# Tuning a minibinder against a Thermotogota alkaline shock protein

The residue to get your bearings from is a leucine on a strand of the target, an alkaline shock protein from Thermotogota. Our 72-residue binder pairs its own strand with that one, and reaches the leucine from both strand and helix.

Target: MKIMLEHGELEITVEALKKIVYLATVESYGTVGIGESRSFFERIFGGDKGIKIEELEDSSLNVDVYIEVEYGVNIKEVARNIADNVAHKLKTLAGCENLNITVHVVGIK

Starting binder: MEEFAGQEPNFRIFLPNETIEVFIRKIPGGYEIVYFIDKKTGERITLRRRARSIFAALRKVLAFAREETRAQ

Backbone model:
């Protein structure tokens, strides 16, 4: 993803976008006050398996986030909070306008 | 660049007189931002900065890129 500068350009790589999405995810889920949940996400996330990003020709981003949730968690609320925070961070920090964010719950811990 | 061998940079900055690859890694207490500057003259410079969060690191990289643009 490219940002125009006065006399050049800044490219934001997929690796940078993944870091933004990762931390927005941890903020949203970790905000429920489970410190062990942050450690859980870090363990799962270390292999890039938890986030897929595809930049389309029209400058849209397809973002897929794969999570495991703890038993008894409101899955719909967690997924919505993650999607909203991911969208907010991508818009405010990277200037992404066209976002398709999907949160996949792949397991219950 | 040896410490990041096989890794894609997080940002690339393309300026008239230099190109810059930027890597961000987690360190105790926050994040380190490493700038590898490759000047048209052939000179290579490494700069290191720190940030408390990835979001602060992103803001610092944007500010750095704008400052470098003005120094051209």
């Amino acid at each position: 993803m490219k940002i125009m500068l006065e006399h050049g350009e800044l490219e934001i790589t997929v690796e940078a976008l993944k870091k933004i999405v990762y931390l927005a995810t941890v903020e949203s889920y970790g905000t429920v006050g489970i410190g062990e949940s942050r450690s859980f996400f870090e363990r799962i996330f270390g292999g890039d398996k938890g986030i897929k990003i595809e930049e389309l020709e029209d400058s849209s981003l397809n973002v897929d986030v794969y999570i495991e949730v703890e038993y008894g968690v409101n899955i719909k609320e967690v997924a919505r909070n993650i999607a909203d925070n991911v969208a907010h961070k991508l818009k405010t920090l990277a200037g992404c306008e066209n976002l398709n964010i999907t949160v996949h719950v792949v397991g219950i811990k | 660049m040896e410490e990041f061998a096989g890794q894609e940079p997080n940002f690339r900055i393309f300026l008239p007189n230099e190109t810059i690859e930027v890597f961000i890694r987690k360190i105790p207490g926050g994040y380190e931002i490493v700038y590898f500057i490759d000047k048209k003259t052939g000179e290579r410079i490494t700069l290191r900065r720190r940030a408390r969060s990835i979001f602060a690191a992103l803001r610092k990289v944007l500010a750095f890129a704008r400052e470098e643009t003005r120094a051209q």

All structures and verdicts here come from computation, with nothing measured. Each candidate is compared with the parent, the best design so far, and its swaps carry forward only where stated. Swapped residues always belong to the binder.

## 1. F11N

Phe11, on the binder's strand, rests against target Leu10, Ile12 and Ala16. With Asn, predicted affinity falls sharply. No reliable pose emerges, probably because a polar amide sheds water here without finding hydrogen-bond partners.

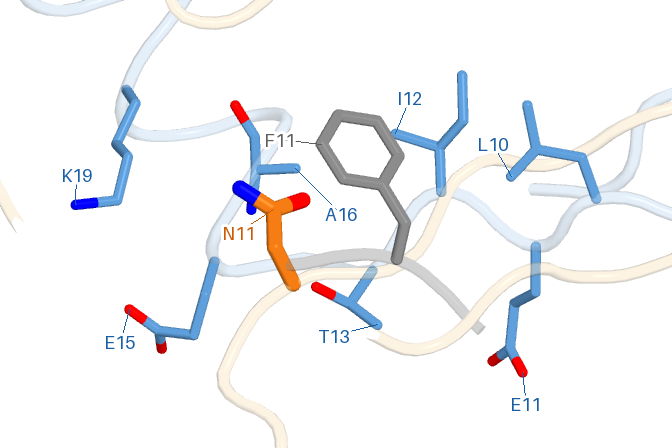
F11N overlaid on the parent's pose, with the old side chain gray, the new one orange and target residues, including Leu10, Ile12 and Ala16, blue. Only one of the repeated predictions is pictured each time, with dashes for its possible hydrogen bonds; some don't hold up in repeat predictions, and the text doesn't count them.

## 2. F11L/F14R

Phe11 covers that nonpolar patch, while Phe14 touches target Glu9 and pairs with its backbone. Predicted binding is unchanged. Leu11 keeps only Leu10, and Arg14 adds salt bridges to target Glu9 and Glu11. The swaps could be individually neutral or could cancel out.

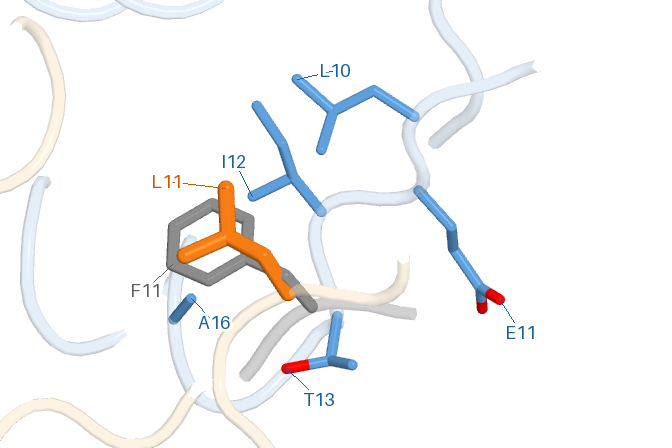
F11L beside target Leu10, Ile12 and Ala16.

## 3. R59K

Arg59, on the helix, only grazes target Leu93. The calculation has no real preference between this candidate and the parent. Lys59 settles against Leu93, but one long, positive side chain apparently serves as well as another.

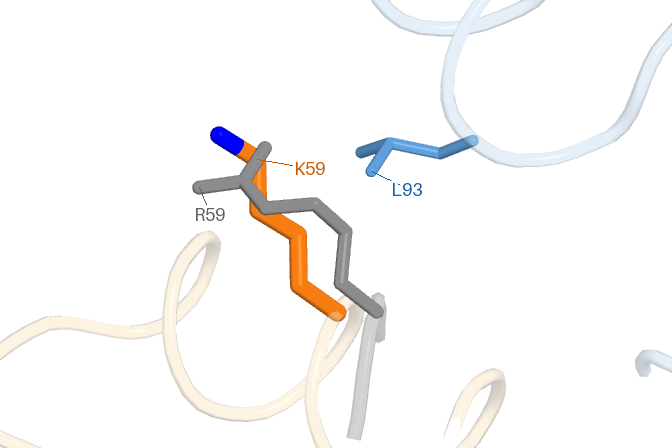
R59K next to target Leu93.

## 4. R12M/F55L

Arg12 holds target Glu11 through backbone pairing and a salt bridge, and Phe55 lies against target Ile20, Leu23, Lys89 and Leu93. This candidate is expected to be a weaker binder. Its placement is uncertain, and the lost charge, the lost ring or both could be responsible.

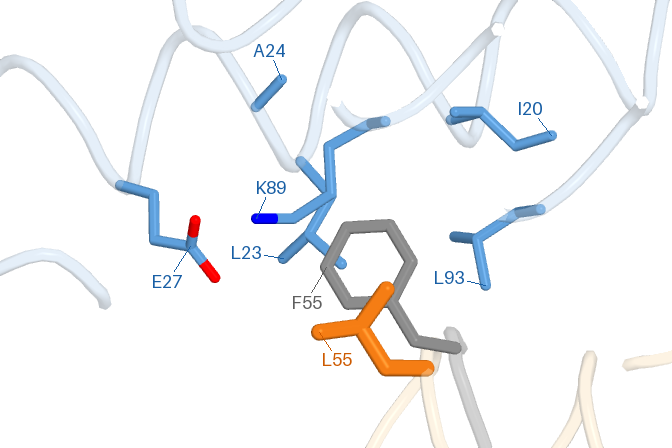
F55L among target Ile20, Leu23, Lys89 and Leu93.

## 5. L58F/V61Y

On the helix, Leu58 touches target Ile20, while Val61 has no consistent target partner. Predicted binding is reduced, and the complex cannot be modelled with confidence. Two bulkier side chains may crowd the interface or the binder's own core.

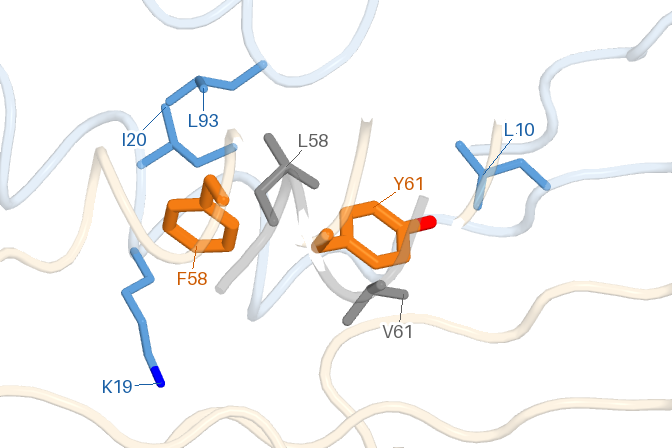
L58F/V61Y with target Leu10, Lys19, Ile20 and Leu93.

## 6. F11L

Here Phe11, the neighbor of target Leu10, Ile12 and Ala16, becomes Leu on its own. Predicted affinity holds steady. Leu11 reaches only Leu10, suggesting that a smaller nonpolar side chain is enough.

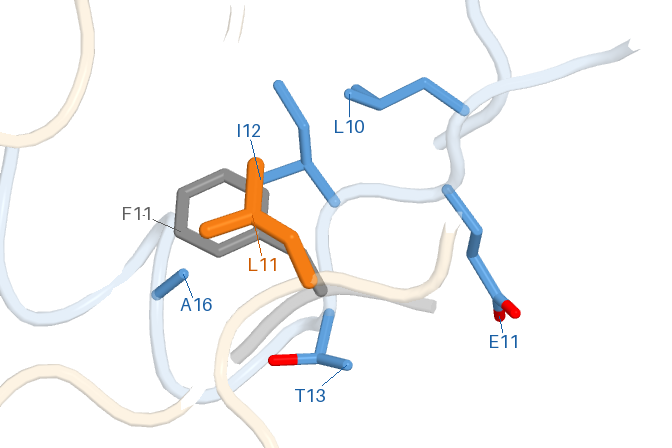
F11L facing target Leu10, Ile12 and Ala16.

## 7. E8R/F14L

Glu8, in a loop, brushes target Glu15, and Phe14 lies along target Glu9. The pair is disfavored by the calculation. Arg8 finds no lasting partner and Leu14 preserves the Glu9 interactions, so the contacts do not explain the drop.

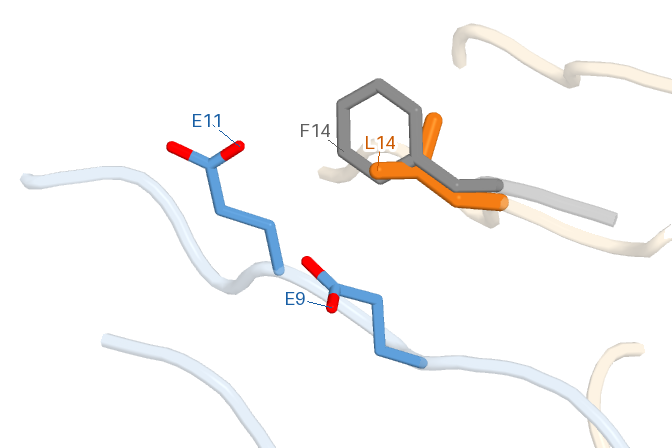
F14L beside target Glu9 and Glu11.

## 8. E8A/N10V

Glu8 skims target Glu15, while Asn10 touches target Ala16 and hydrogen-bonds to Thr13 through its backbone. Predicted binding stays level. Ala8 makes no stable contact, and Val10 keeps Asn's interactions and adds target Lys19. Backbone bonds need no particular side chain, which probably explains the tolerance.

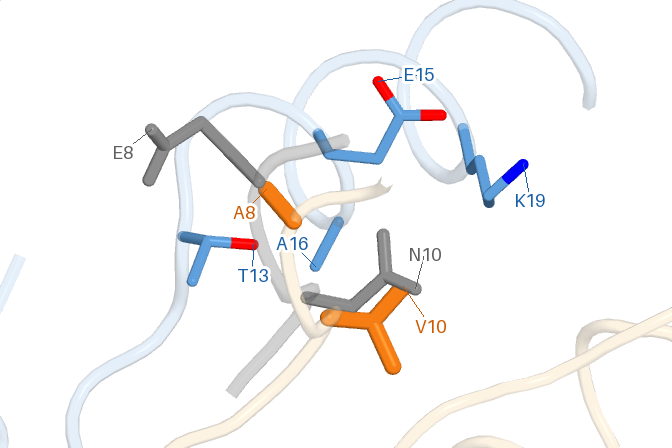
E8A/N10V near target Thr13, Glu15, Ala16 and Lys19.

## 9. N10K

Asn10, next to target Thr13 and Ala16, now becomes positively charged. There is little change in predicted affinity. Lys10 retains the backbone bonds and reaches target Glu15, though without a salt bridge, so its charge seems to add little.

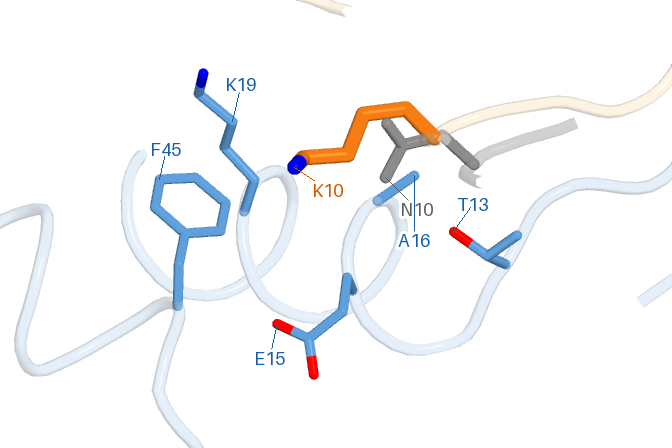
N10K with target Thr13, Glu15 and Ala16.

## 10. L62W

Leu62 reaches from the helix to target Leu10. The candidate is expected to bind about as well as the parent. Trp62 instead meets target Ile3, Leu93 and Ala94 and hydrogen-bonds to the Leu93 backbone, while binder Phe11 loses Ala16. Gains and losses may balance.

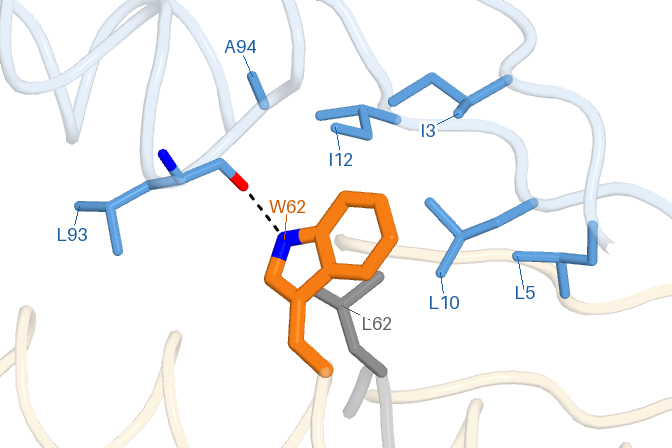
L62W among target Ile3, Leu10, Leu93 and Ala94.

## 11. R70V

Arg70, near the helix's end, has only a glancing contact with target Glu6. Predicted binding is unchanged. Val70 has no regular target partner, consistent with a peripheral position.

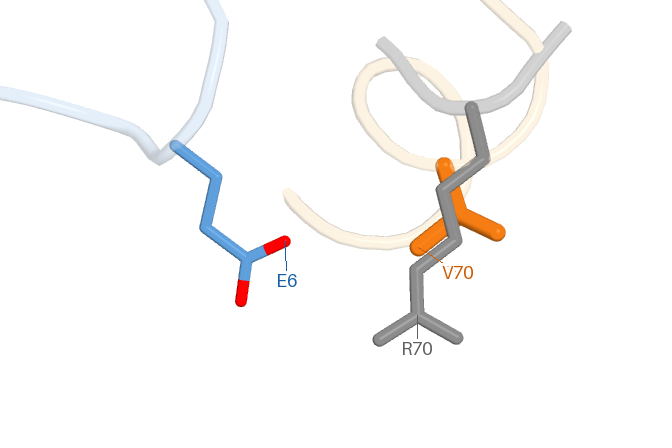
R70V near target Glu6.

## 12. E8G

Glu8 sits just within reach of target Glu15. Removing its side chain leaves predicted affinity where it was. Gly8 makes no persistent contact, so the glutamate probably contributes little.

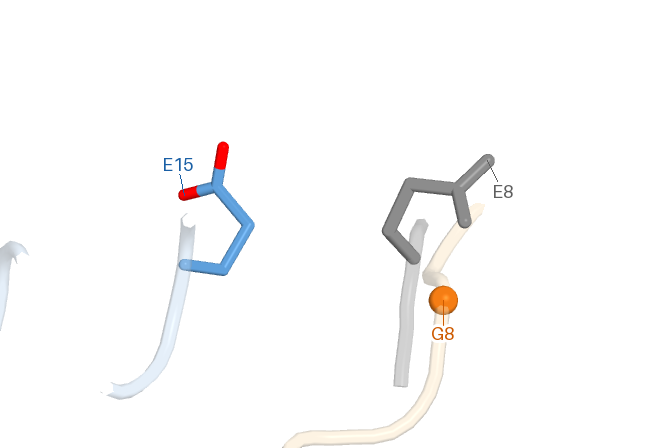
E8G near target Glu15.

## 13. R59H/V61E

Arg59 lightly touches target Leu93, and Val61 does not steadily engage the target. Predicted affinity falls. His59 leans on Leu93 and Glu61 gains no partner, while binder Ile13 and Leu62 lose target Leu10 and binder Pro16 loses His7. A charge at 61 might disturb the binder's core, but neither swap is tested alone.

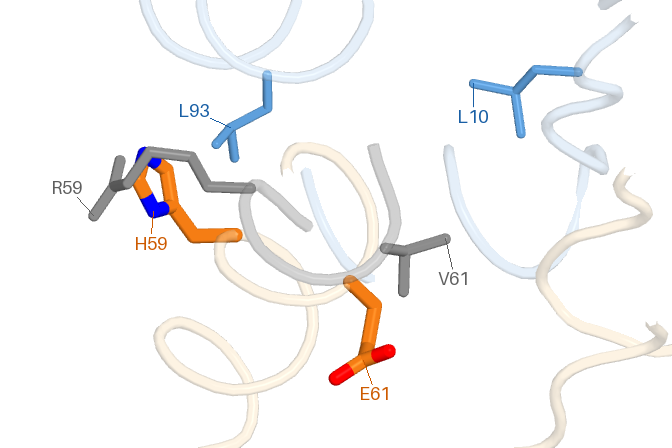
R59H/V61E with target Leu10 and Leu93.

## 14. I13R

Ile13 extends from the binder's strand onto target Leu10. The Arg version is expected to be a much weaker binder. It has no dependable pose, plausibly because a long, charged side chain cannot fit into this hydrophobic junction.

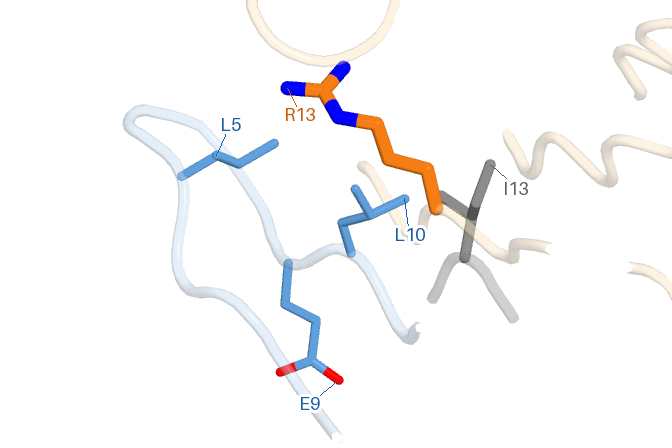
I13R beside target Leu5, Glu9 and Leu10.

## 15. I54F

Ile54 lies against Lys19 and Leu23 on a target helix. Predicted affinity rises sharply, and this candidate becomes the parent. Phe54 keeps the same partners, while binder Leu62 shifts from target Leu10 to Leu93 and binder Phe11 loses Ala16. The contacts alone do not explain so large a gain, but a broad ring may better cover Leu23 and the hydrocarbon stretch of Lys19.

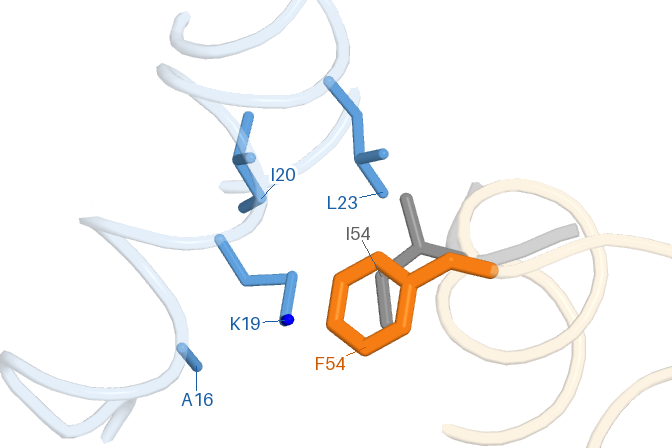
I54F with target Ala16, Lys19, Ile20 and Leu23.

## 16. N10Q

In this parent, Asn10 holds target Thr13 through backbone hydrogen bonds. The calculation rates Gln about equally. Gln10 keeps those bonds and touches target Ala16, again suggesting that the backbone does the work.

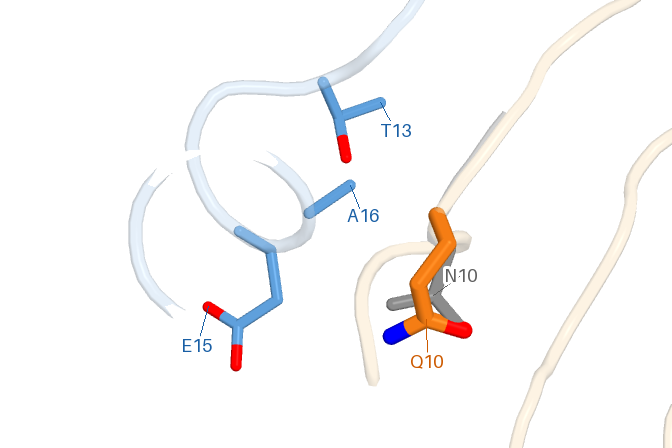
N10Q beside target Thr13, Glu15 and Ala16.

## 17. L62V/T69S

Leu62 now contacts target Leu93, and Thr69 rests on the target loop at Glu6 and His7. Predicted binding is improved, so both swaps join the parent. Val62 meets target Leu10, while Ser69 touches Leu5 and hydrogen-bonds to the backbone of Glu6 and His7. Binder Ala65 also gains Leu5 and Leu10, and binder Gln72 gains His7. Smaller side chains may let the helix sit closer, though the credit cannot be divided.

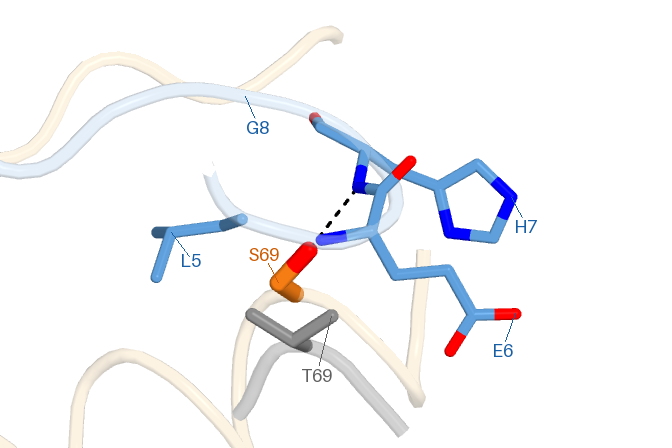
T69S against target Leu5, Glu6, His7 and Gly8.

## 18. F14R/T41S

Phe14 pairs with target Glu9, while loop residue Thr41 has no sustained target contact. Predicted affinity hardly moves. Ser41 stays uninvolved, and Arg14 forms salt bridges with target Glu9 and Glu11 but approaches target Lys2. That repulsion, or the cost of shedding water, may offset the bridges.

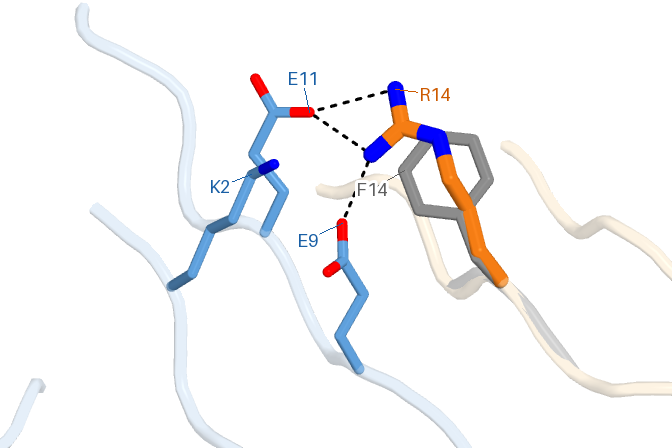
F14R with target Lys2, Glu9 and Glu11.

## 19. F11A/L58I

Phe11 currently touches target Leu10 and Ile12, and Leu58 touches target Ile20 and Leu93. The pair is favored by the calculation and is kept. Ala11 only skims the target strand, Ile58 retains just Leu93, and binder Ile13 loses Leu10. Binder Phe54, however, spreads onto target Ala16 and Ile20, so together the swaps may make room for its ring.

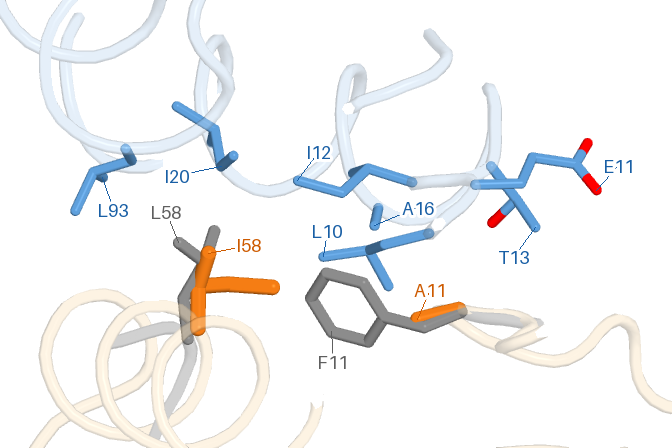
F11A/L58I near target Leu10, Ile12, Ile20 and Leu93.

## What this target wants

The best design is candidate 19, which carries F11A/I54F/L58I/L62V/T69S and is expected to be a much stronger binder than the start. Its interface is modelled with confidence.

Final binder: MEEFAGQEPNARIFLPNETIEVFIRKIPGGYEIVYFIDKKTGERITLRRRARSFFAAIRKVVAFAREESRAQ

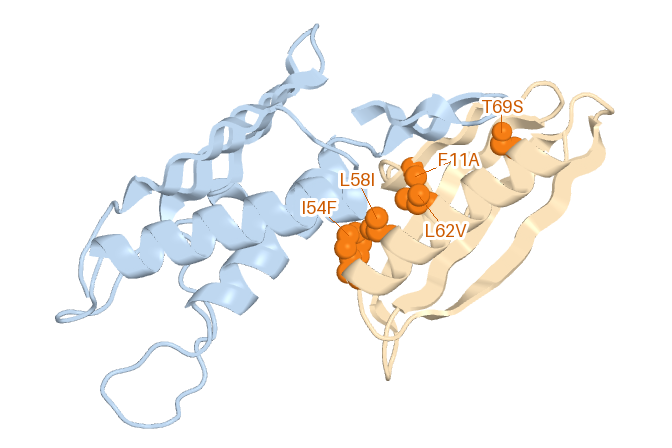
The final complex, with the target pale blue, the binder pale orange and side chains that differ from the start as orange spheres.

The predictions favor a binder strand whose positions 10, 12 and 14 pair with the backbone of target Thr13, Glu11 and Glu9. Position 10 accepts varied side chains, Arg12 keeps its salt bridge, and extra bridges from 14 bring no predicted gain.

On the helix, they favor Phe54, the clearest single improvement, with the retained Phe55 beside it covering target Ile20 and Leu23. Compact side chains do well nearby, with the evidence coming in pairs: Ala11 with Ile58, and Val62 on target Leu10 with Ser69 bonding to the His7 loop.

The calculations argue most strongly against polar Asn at 11 and charged Arg at 13, so keep both positions nonpolar. More tentatively, avoid replacing Arg12 and Phe55 together, combining Arg8 with Leu14, or adding bulk or charge around Val61.